# Supplementary Note: Residue replacements in a two-helix minibinder against a metal-sensing transcriptional repressor

The target was a metal-sensing transcriptional repressor from Candidatus Dojkabacteria bacterium, a type of protein that switches genes in response to metal. The binder was a 71-residue minibinder. All structures and outcomes below were computed, not measured: they are what a structure prediction model expects, and real binding may differ.

Target sequence: MDNCKKFNSQINRISGQVNGISKMIDSGRPVSEIVNQISAARAALSRLAVDLLKNESSACFSQEQVESQQKKFEELVTNFFKIT

Starting design: HESIKEIKKRFANQLEIKLLRVLDIKAKIEAGPSEELEKELKEAKKETRELLREMRKELKEAIAREKAAAQ

Computed backbone of the complex, before any changes:
């Protein structure tokens, strides 16, 4: 199974959520309704980030690169804490 | 002894649990901030960092074992 297909499916659903927000703005929906939909889209992006980090953690690396790759991964987790 | 692949899979599953807990706590803070929730968030982040240190240690040990066995 190609993990890229799973992640593309997730992002396509999120893109639909963003397009829905655009339509709500164009149709003059109440701001409170629009903000709720923004919150839902943000939550979906955060879940995608968790799935991407899980996938990266399980990726196979060469023995020569394990320590440098682990350091880069730890930076990704630190960045996750900042943006979510 | 676990293989490198098995170690990575076990830690990936544990990491998912820790990160989802961080997201859950952040959502609760958004709904109603409190000092207790902020303390829980700090603790959840600390536990995640500890997990990453454990992963690095176990991977380093597993690599050393495989190198020794190959000689």
């Amino acid at each position: 199974m190609d993990n890229c297909k799973k992640f593309n499916s997730q992002i396509n659903r999120i893109s639909g959520q963003v397009n829905g927000i655009s339509k709500m703005i164009d149709s003059g929906r109440p701001v409170s309704e629009i903000v709720n939909q923004i919150s839902a889209a943000r939550a979906a992006l955060s879940r995608l980030a968790v799935d991407l980090l899980k996938n990266e953690s399980s990726a196979c690396f060469s023995q020569e690169q394990v320590e440098s790759q682990q350091k880069k991964f730890e930076e990704l987790v630190t960045n996750f804490f900042k943006i979510t | 002894h676990e293989s490198i692949k098995e170690i990575k899979k076990r830690f990936a599953n544990q990491l998912e649990i820790k990160l989802l807990r961080v997201l859950d706590i952040k959502a609760k803070i958004e709904a109603g901030p409190s000092e207790e929730l902020e303390k829980e968030l700090k603790e959840a982040k600390k536990e995640t960092r500890e997990l990453l240190r454990e992963m690095r240690k176990e991977l380093k040990e597993a690599i050393a074992r495989e190198k020794a066995a190959a000689q």

In the starting design, two binder helices lay against the target. On helix 1, Leu19, Leu20 and Leu23 packed around the target's Val50, with Leu19 also meeting Leu53 and Phe80, and Leu23 reaching Ser46, Phe80 and Thr84. Charged residues flanked this nonpolar strip: Glu16 formed salt bridges with the target's Arg47 and Lys54, and Glu30 formed one with Arg42. Near the start of the helix, the side chain of Lys8 hydrogen-bonded to the backbone of the target's Ala59. On helix 2, Lys45, Thr48 and Arg49 packed on the target's Phe81, Leu52 on Phe73, Glu74 and Val77, and Leu59 and Ile63 on Val66. Each variant was compared with the working design, meaning the best design up to that point, and replaced it only if it was predicted to be better.

1. The first variant carried F11M on helix 1. In the starting design, Phe11 made only marginal contact with the target's Ser57. Put simply, F11M was predicted to make this binder stick to the target just as before, and the working design was left unchanged. Met11 had the same slight contact with Ser57. One nonpolar side chain had replaced another where little of the target was within reach, which probably explains the small effect.

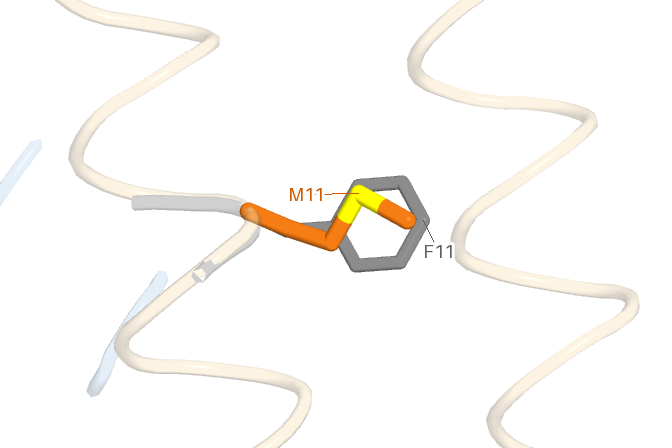
Close-up of F11M, with the old side chain in gray and the new one in orange; no target residue, which would be blue, is close enough to be drawn. Only one of the repeated predictions is pictured each time, with dashes for its possible hydrogen bonds; some don't hold up in repeat predictions, and the text doesn't count them.

2. The next variant combined L23K on helix 1 with I63A on helix 2. Leu23 packed on the target's Ser46, Val50, Phe80 and Thr84, and Ile63 on its Gln63 and Val66. L23K/I63A was likely a severe setback, according to the model, and was not carried forward. Lys23 kept only the contact with Ser46, and Ala63 had no lasting contact with the target. A charged lysine is a poor match for the nonpolar surface of Val50 and Phe80, which may have contributed, but the two replacements were not separated.

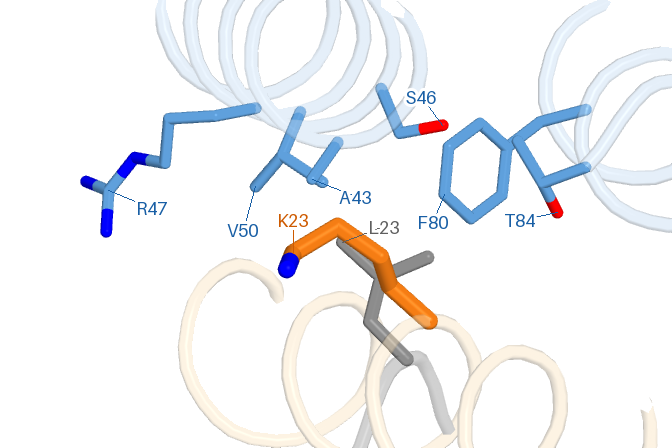
Close-up of L23K, with the target's Ala43, Ser46, Arg47, Val50, Phe80 and Thr84.

3. Two helix 1 positions were then changed together, L19V and V22Y. Leu19 packed on the target's Val50, Leu53 and Phe80, while Val22 packed on its Phe81. The binder bearing L19V/V22Y was predicted to stick to the target far worse than the working design, which was kept. The model did not settle on a reliable placement for the variant, so its new contacts cannot be described. One side chain had become smaller and the other much larger, and either change could have disturbed the packing; the result does not show which mattered.

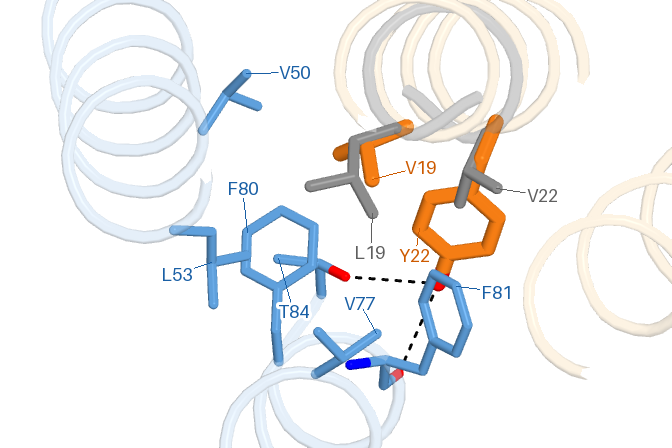
Close-up of L19V/V22Y, with the target's Val50, Leu53, Val77, Phe80, Phe81 and Thr84.

4. This variant joined two helix 2 replacements, K45E and E66I. Lys45 packed on the target's Phe81, and Glu66 hydrogen-bonded to its Gln63. Put simply, K45E/E66I was predicted to make this binder stick to the target more tightly, and it became the working design. Glu45 still packed on Phe81, and Ile66 exchanged the hydrogen bond for packing on Gln63. Elsewhere, Lys8 lost its packing on the target's Ser58. These contacts do not clearly explain the gain, and neither replacement can be credited alone.

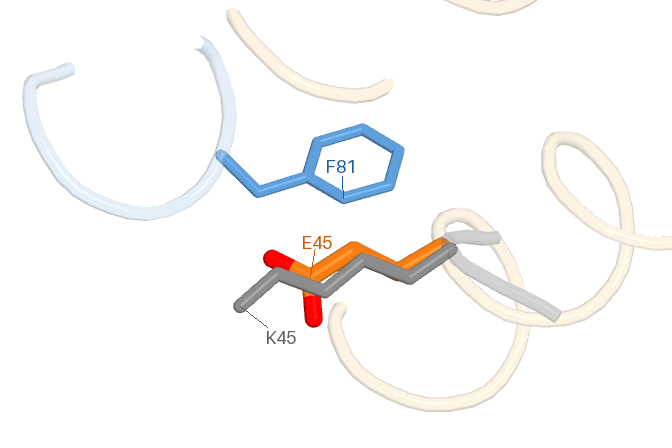
Close-up of K45E, with the target's Phe81.

5. With K45E/E66I in place, R56V was tried on helix 2. Arg56 packed on the target's Gln70 and formed a salt bridge with its Glu74. R56V was likely a setback in the model's estimate, and Arg56 was retained. The binder took up a different pose, in which Val56 packed on the target's Ile25. Valine is small and uncharged, so it could neither pair with Glu74 nor cover much surface at the original site, which may be why the earlier arrangement was not kept.

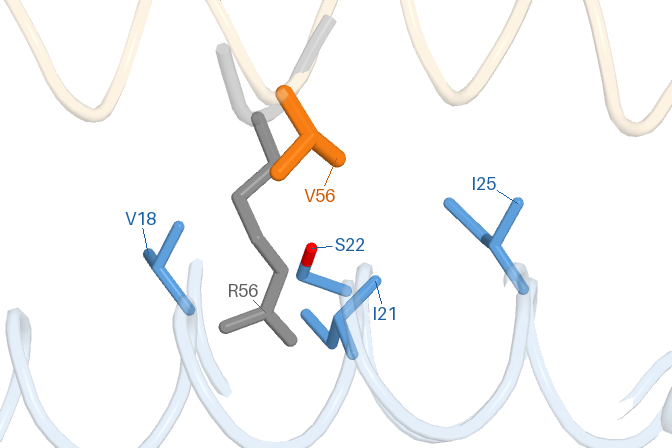
Close-up of R56V, with the old binder laid onto the new pose and the target's Val18, Ile21, Ser22 and Ile25.

6. The variant I4M altered a residue near the beginning of helix 1, where Ile4 packed on the target's Gln63. The binder bearing I4M was predicted to stick to the target about as well as the working design, so Ile4 stayed. Met4 packed on the target's Val66 instead of Gln63. Both side chains are nonpolar and of broadly similar size, so one modest contact had probably been exchanged for another.

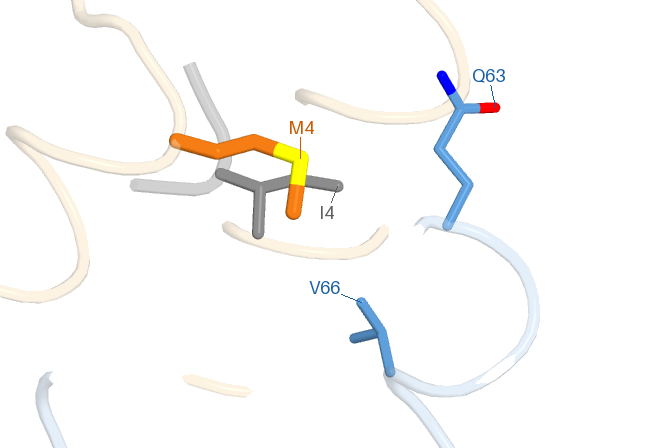
Close-up of I4M, with the target's Gln63 and Val66.

7. In the variant E16L, the helix 1 residue Glu16 was replaced. It packed on the target's Lys54 and formed a salt bridge with it, although it also lay close to Asp51, which carries the same charge. Put simply, E16L was predicted to make this binder stick to the target much less tightly, and the working design did not change. No dependable pose was obtained for Leu16. Leucine has no charge with which to pair with Lys54, and that loss probably outweighed any relief from the nearby Asp51.

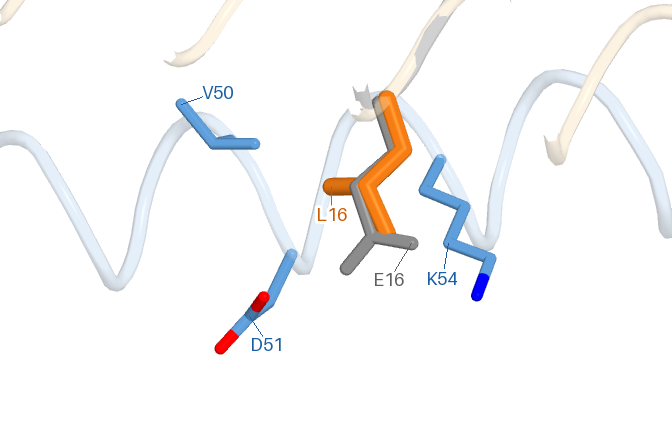
Close-up of E16L, with the variant laid onto the earlier design's pose and the target's Val50, Asp51 and Lys54.

8. Position 56 on helix 2 was revisited with R56Y. As before, Arg56 packed on the target's Gln70 and formed a salt bridge with Glu74. R56Y was likely an improvement, by the model's prediction, and it joined K45E/E66I in the working design. Tyr56 gave up the salt bridge but packed on the target's Val66, Gln69 and Gln70. Lys8 now packed on Ser58 and Phe61, and Leu59 on Phe61, while Ala12 lost contact with Ser57 and Ser58 and Met55 lost contact with Gln70. The broad aromatic ring probably covered enough surface to make up for the lost charge pair.

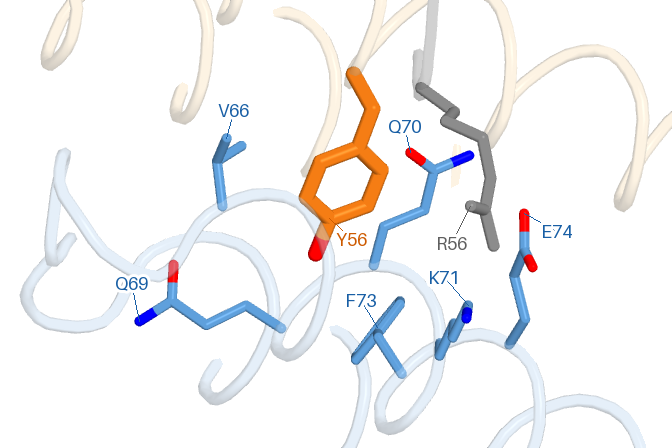
Close-up of R56Y, with the target's Val66, Gln69, Gln70, Lys71, Phe73 and Glu74.

9. A12G was introduced on helix 1 of this updated design, where Ala12 packed on the target's Lys54. The binder bearing A12G was predicted to stick to the target far worse than the working design, and Ala12 was kept. The model gave no trustworthy position for the variant. Glycine removes the small side chain and also makes a helix more flexible, so a less stable helix 1 is a plausible cause.

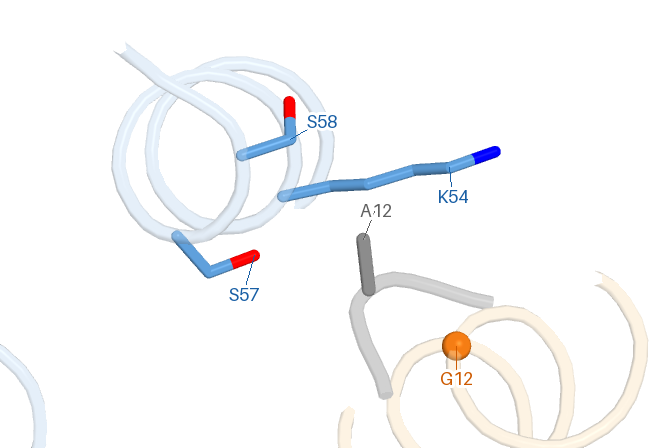
Close-up of A12G, with the variant laid onto the earlier design's pose and the target's Lys54, Ser57 and Ser58.

10. F11M was tested again, now in the background of K45E/E66I/R56Y. Here Phe11 had no lasting contact with the target. Put simply, F11M was now predicted to make this binder stick to the target much less tightly, and Phe11 remained. The variant's pose was uncertain. The contacts do not explain this result, nor why the same replacement had made so little difference in the starting design.

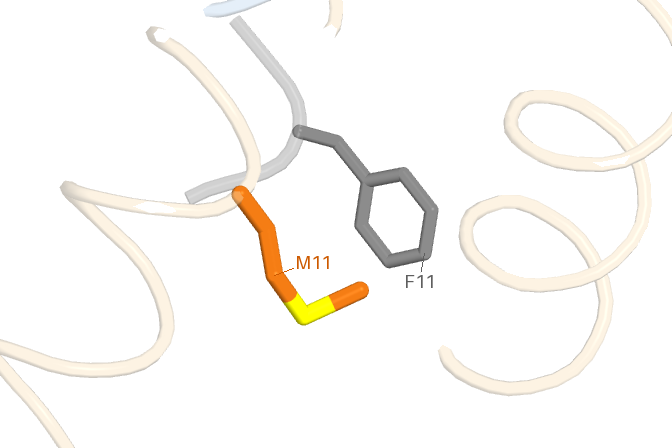
Close-up of F11M in the updated design, with the variant laid onto the earlier design's pose; no target residue is close enough to be drawn.

11. The variant K8I replaced a helix 1 lysine that packed on the target's Ser58 and Phe61 and whose side chain hydrogen-bonded to the backbone of Ala59. K8I was likely a major setback, as modelled, and was set aside. Ile8 could not be placed with confidence. Isoleucine can pack against a neighbor but cannot form a side-chain hydrogen bond, so the loss of the link to Ala59 may have been costly.

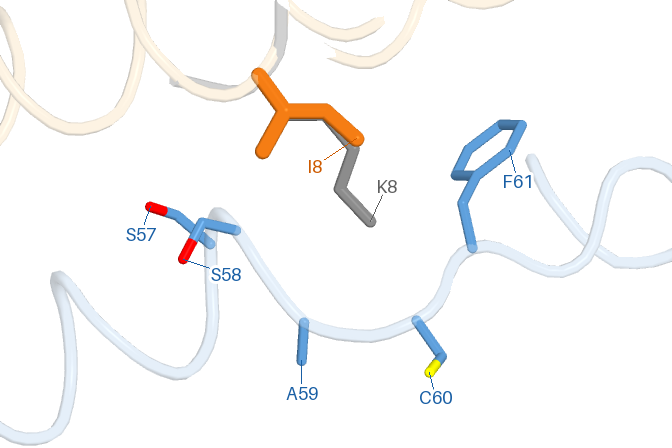
Close-up of K8I, with the variant laid onto the earlier design's pose and the target's Ser57, Ser58, Ala59, Cys60 and Phe61.

12. K8L put a different nonpolar residue at the same helix 1 position, again in place of the lysine that touched Ser58 and Phe61 and hydrogen-bonded to the backbone of Ala59. The binder bearing K8L was predicted to stick to the target far worse than the working design, which still carried Lys8. Once more the pose was unreliable. Leucine shares isoleucine's inability to hydrogen-bond through its side chain, so the same explanation probably applies.

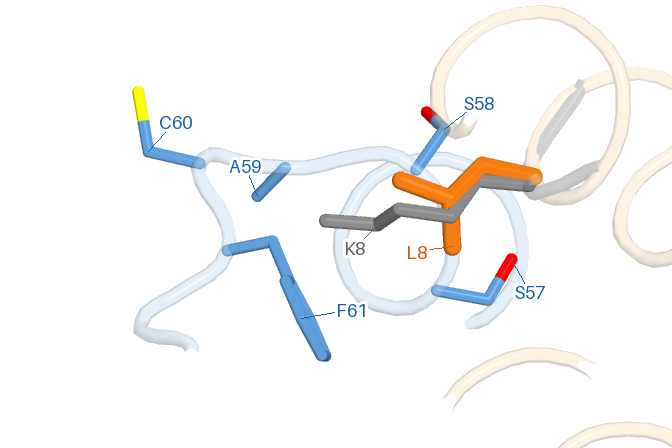
Close-up of K8L, with the variant laid onto the earlier design's pose and the target's Ser57, Ser58, Ala59, Cys60 and Phe61.

13. This variant paired A12G on helix 1 with R49Y on helix 2. Ala12 packed on the target's Lys54, while Arg49 hydrogen-bonded to its Thr78 and packed on its Phe81. Put simply, A12G/R49Y was predicted to make this binder stick to the target much less tightly, and neither replacement was adopted. The variant had no well-defined pose. A12G alone had already given a similarly large loss, so it may account for this one, and the effect of R49Y remains unknown.

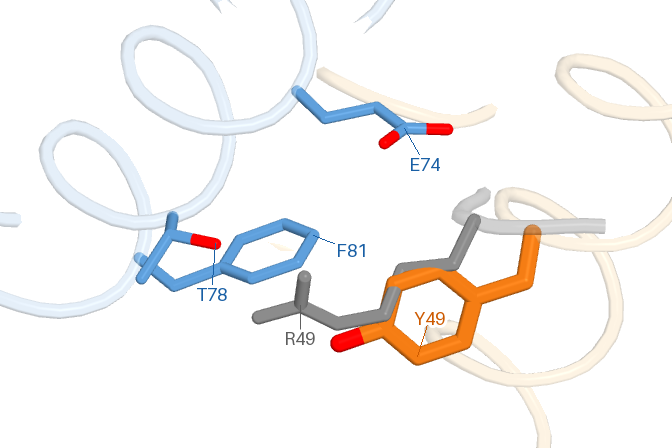
Close-up of R49Y, with the variant laid onto the earlier design's pose and the target's Glu74, Thr78 and Phe81.

14. L23Y returned to the helix 1 leucine that packed on the target's Ser46, Val50, Phe80 and Thr84. L23Y was likely a serious setback, the model indicated, and Leu23 was retained. Tyr23 packed on the target's Ala43 and Ser46 but no longer on Val50, Phe80 or Thr84. The larger, partly polar tyrosine probably did not fit the nonpolar space that leucine had filled.

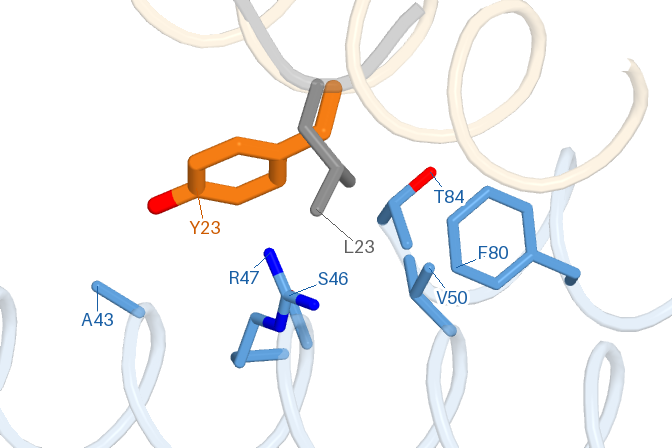
Close-up of L23Y, with the target's Ala43, Ser46, Arg47, Val50, Phe80 and Thr84.

15. N13Y changed a helix 1 asparagine that hydrogen-bonded to the target's Lys54. The binder bearing N13Y was predicted to stick to the target far worse than the working design, and Asn13 was kept. The model offered no firm placement for Tyr13. Tyrosine is much bulkier than asparagine, so it may not have been accommodated in the same space.

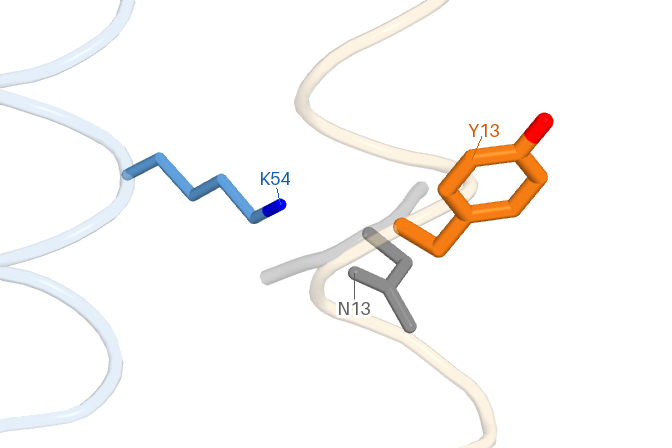
Close-up of N13Y, with the variant laid onto the earlier design's pose and the target's Lys54.

16. A12W placed a large aromatic residue on helix 1, where Ala12 packed on the target's Lys54. Put simply, A12W was predicted to make this binder stick to the target much less tightly, and Ala12 was kept. Trp12 packed on both Leu53 and Lys54. Meanwhile, Lys8 lost its packing on Ser58, and its hydrogen bond moved from the backbone of Ala59 to that of Ser58. The bulk of tryptophan probably disturbed the neighboring contacts by more than its own packing could repay.

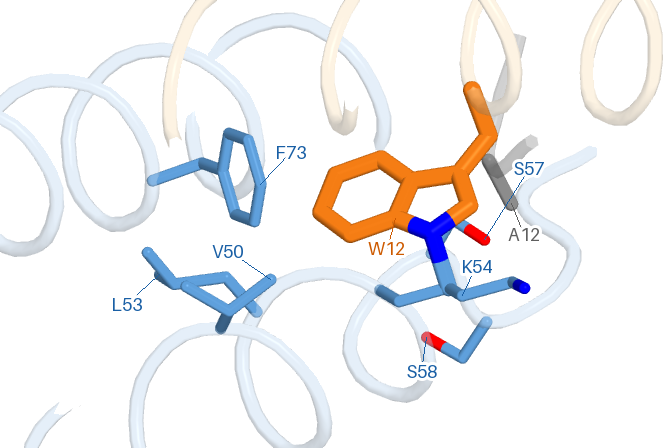
Close-up of A12W, with the target's Val50, Leu53, Lys54, Ser57, Ser58 and Phe73.

The best design overall was therefore the starting design with K45E/E66I/R56Y, predicted to bind better than the starting design itself.

Final design: HESIKEIKKRFANQLEIKLLRVLDIKAKIEAGPSEELEKELKEAEKETRELLREMYKELKEAIARIKAAAQ

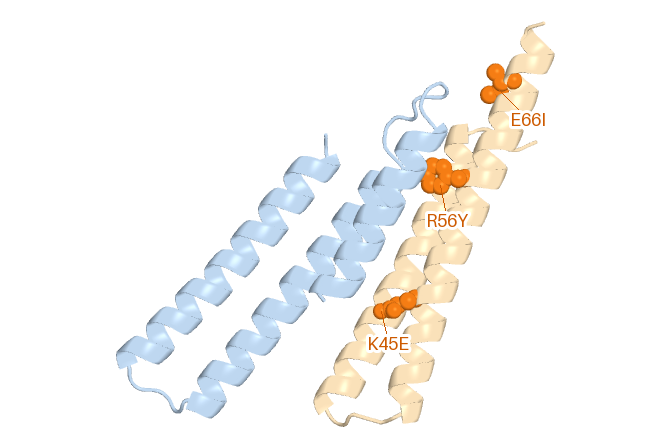
The whole final complex, with the target in pale blue, the binder in pale orange and the side chains that differ from the start as orange spheres.

What this target wants from a binder, as far as these predictions go, is a nonpolar strip on helix 1 held in place by specific polar contacts. The predictions favor leucine at position 23, against the target's Val50 and Phe80; both lysine and tyrosine lost those contacts, although lysine was tested only alongside I63A. Leu19 and Val22 appear to belong to the same packed surface, but they were changed only together.

Around this strip, the predictions favor a negative charge at position 16 to pair with the target's Lys54, and a lysine at position 8 to hydrogen-bond to the backbone of Ala59. Nonpolar substitutes did badly at both. Position 12 favored alanine over both glycine and tryptophan, and position 13 favored asparagine over tyrosine.

On helix 2, position 56 favored a broad aromatic side chain over the target's Val66, Gln69 and Gln70; arginine was acceptable, and small valine was worse. Glu45 and Ile66 were favored as a pair, with their separate contributions unknown. Position 4 tolerated either isoleucine or methionine before R56Y was added. Phe11 is best left alone in the final design, even though its contacts do not show why. Leu15, Leu20, Lys26, Glu30 and Leu52 also touch the target but were never varied, so their importance is untested. The main things to avoid are charge or misplaced bulk in the nonpolar strip, the loss of the polar partners at positions 8 and 16, and glycine at position 12.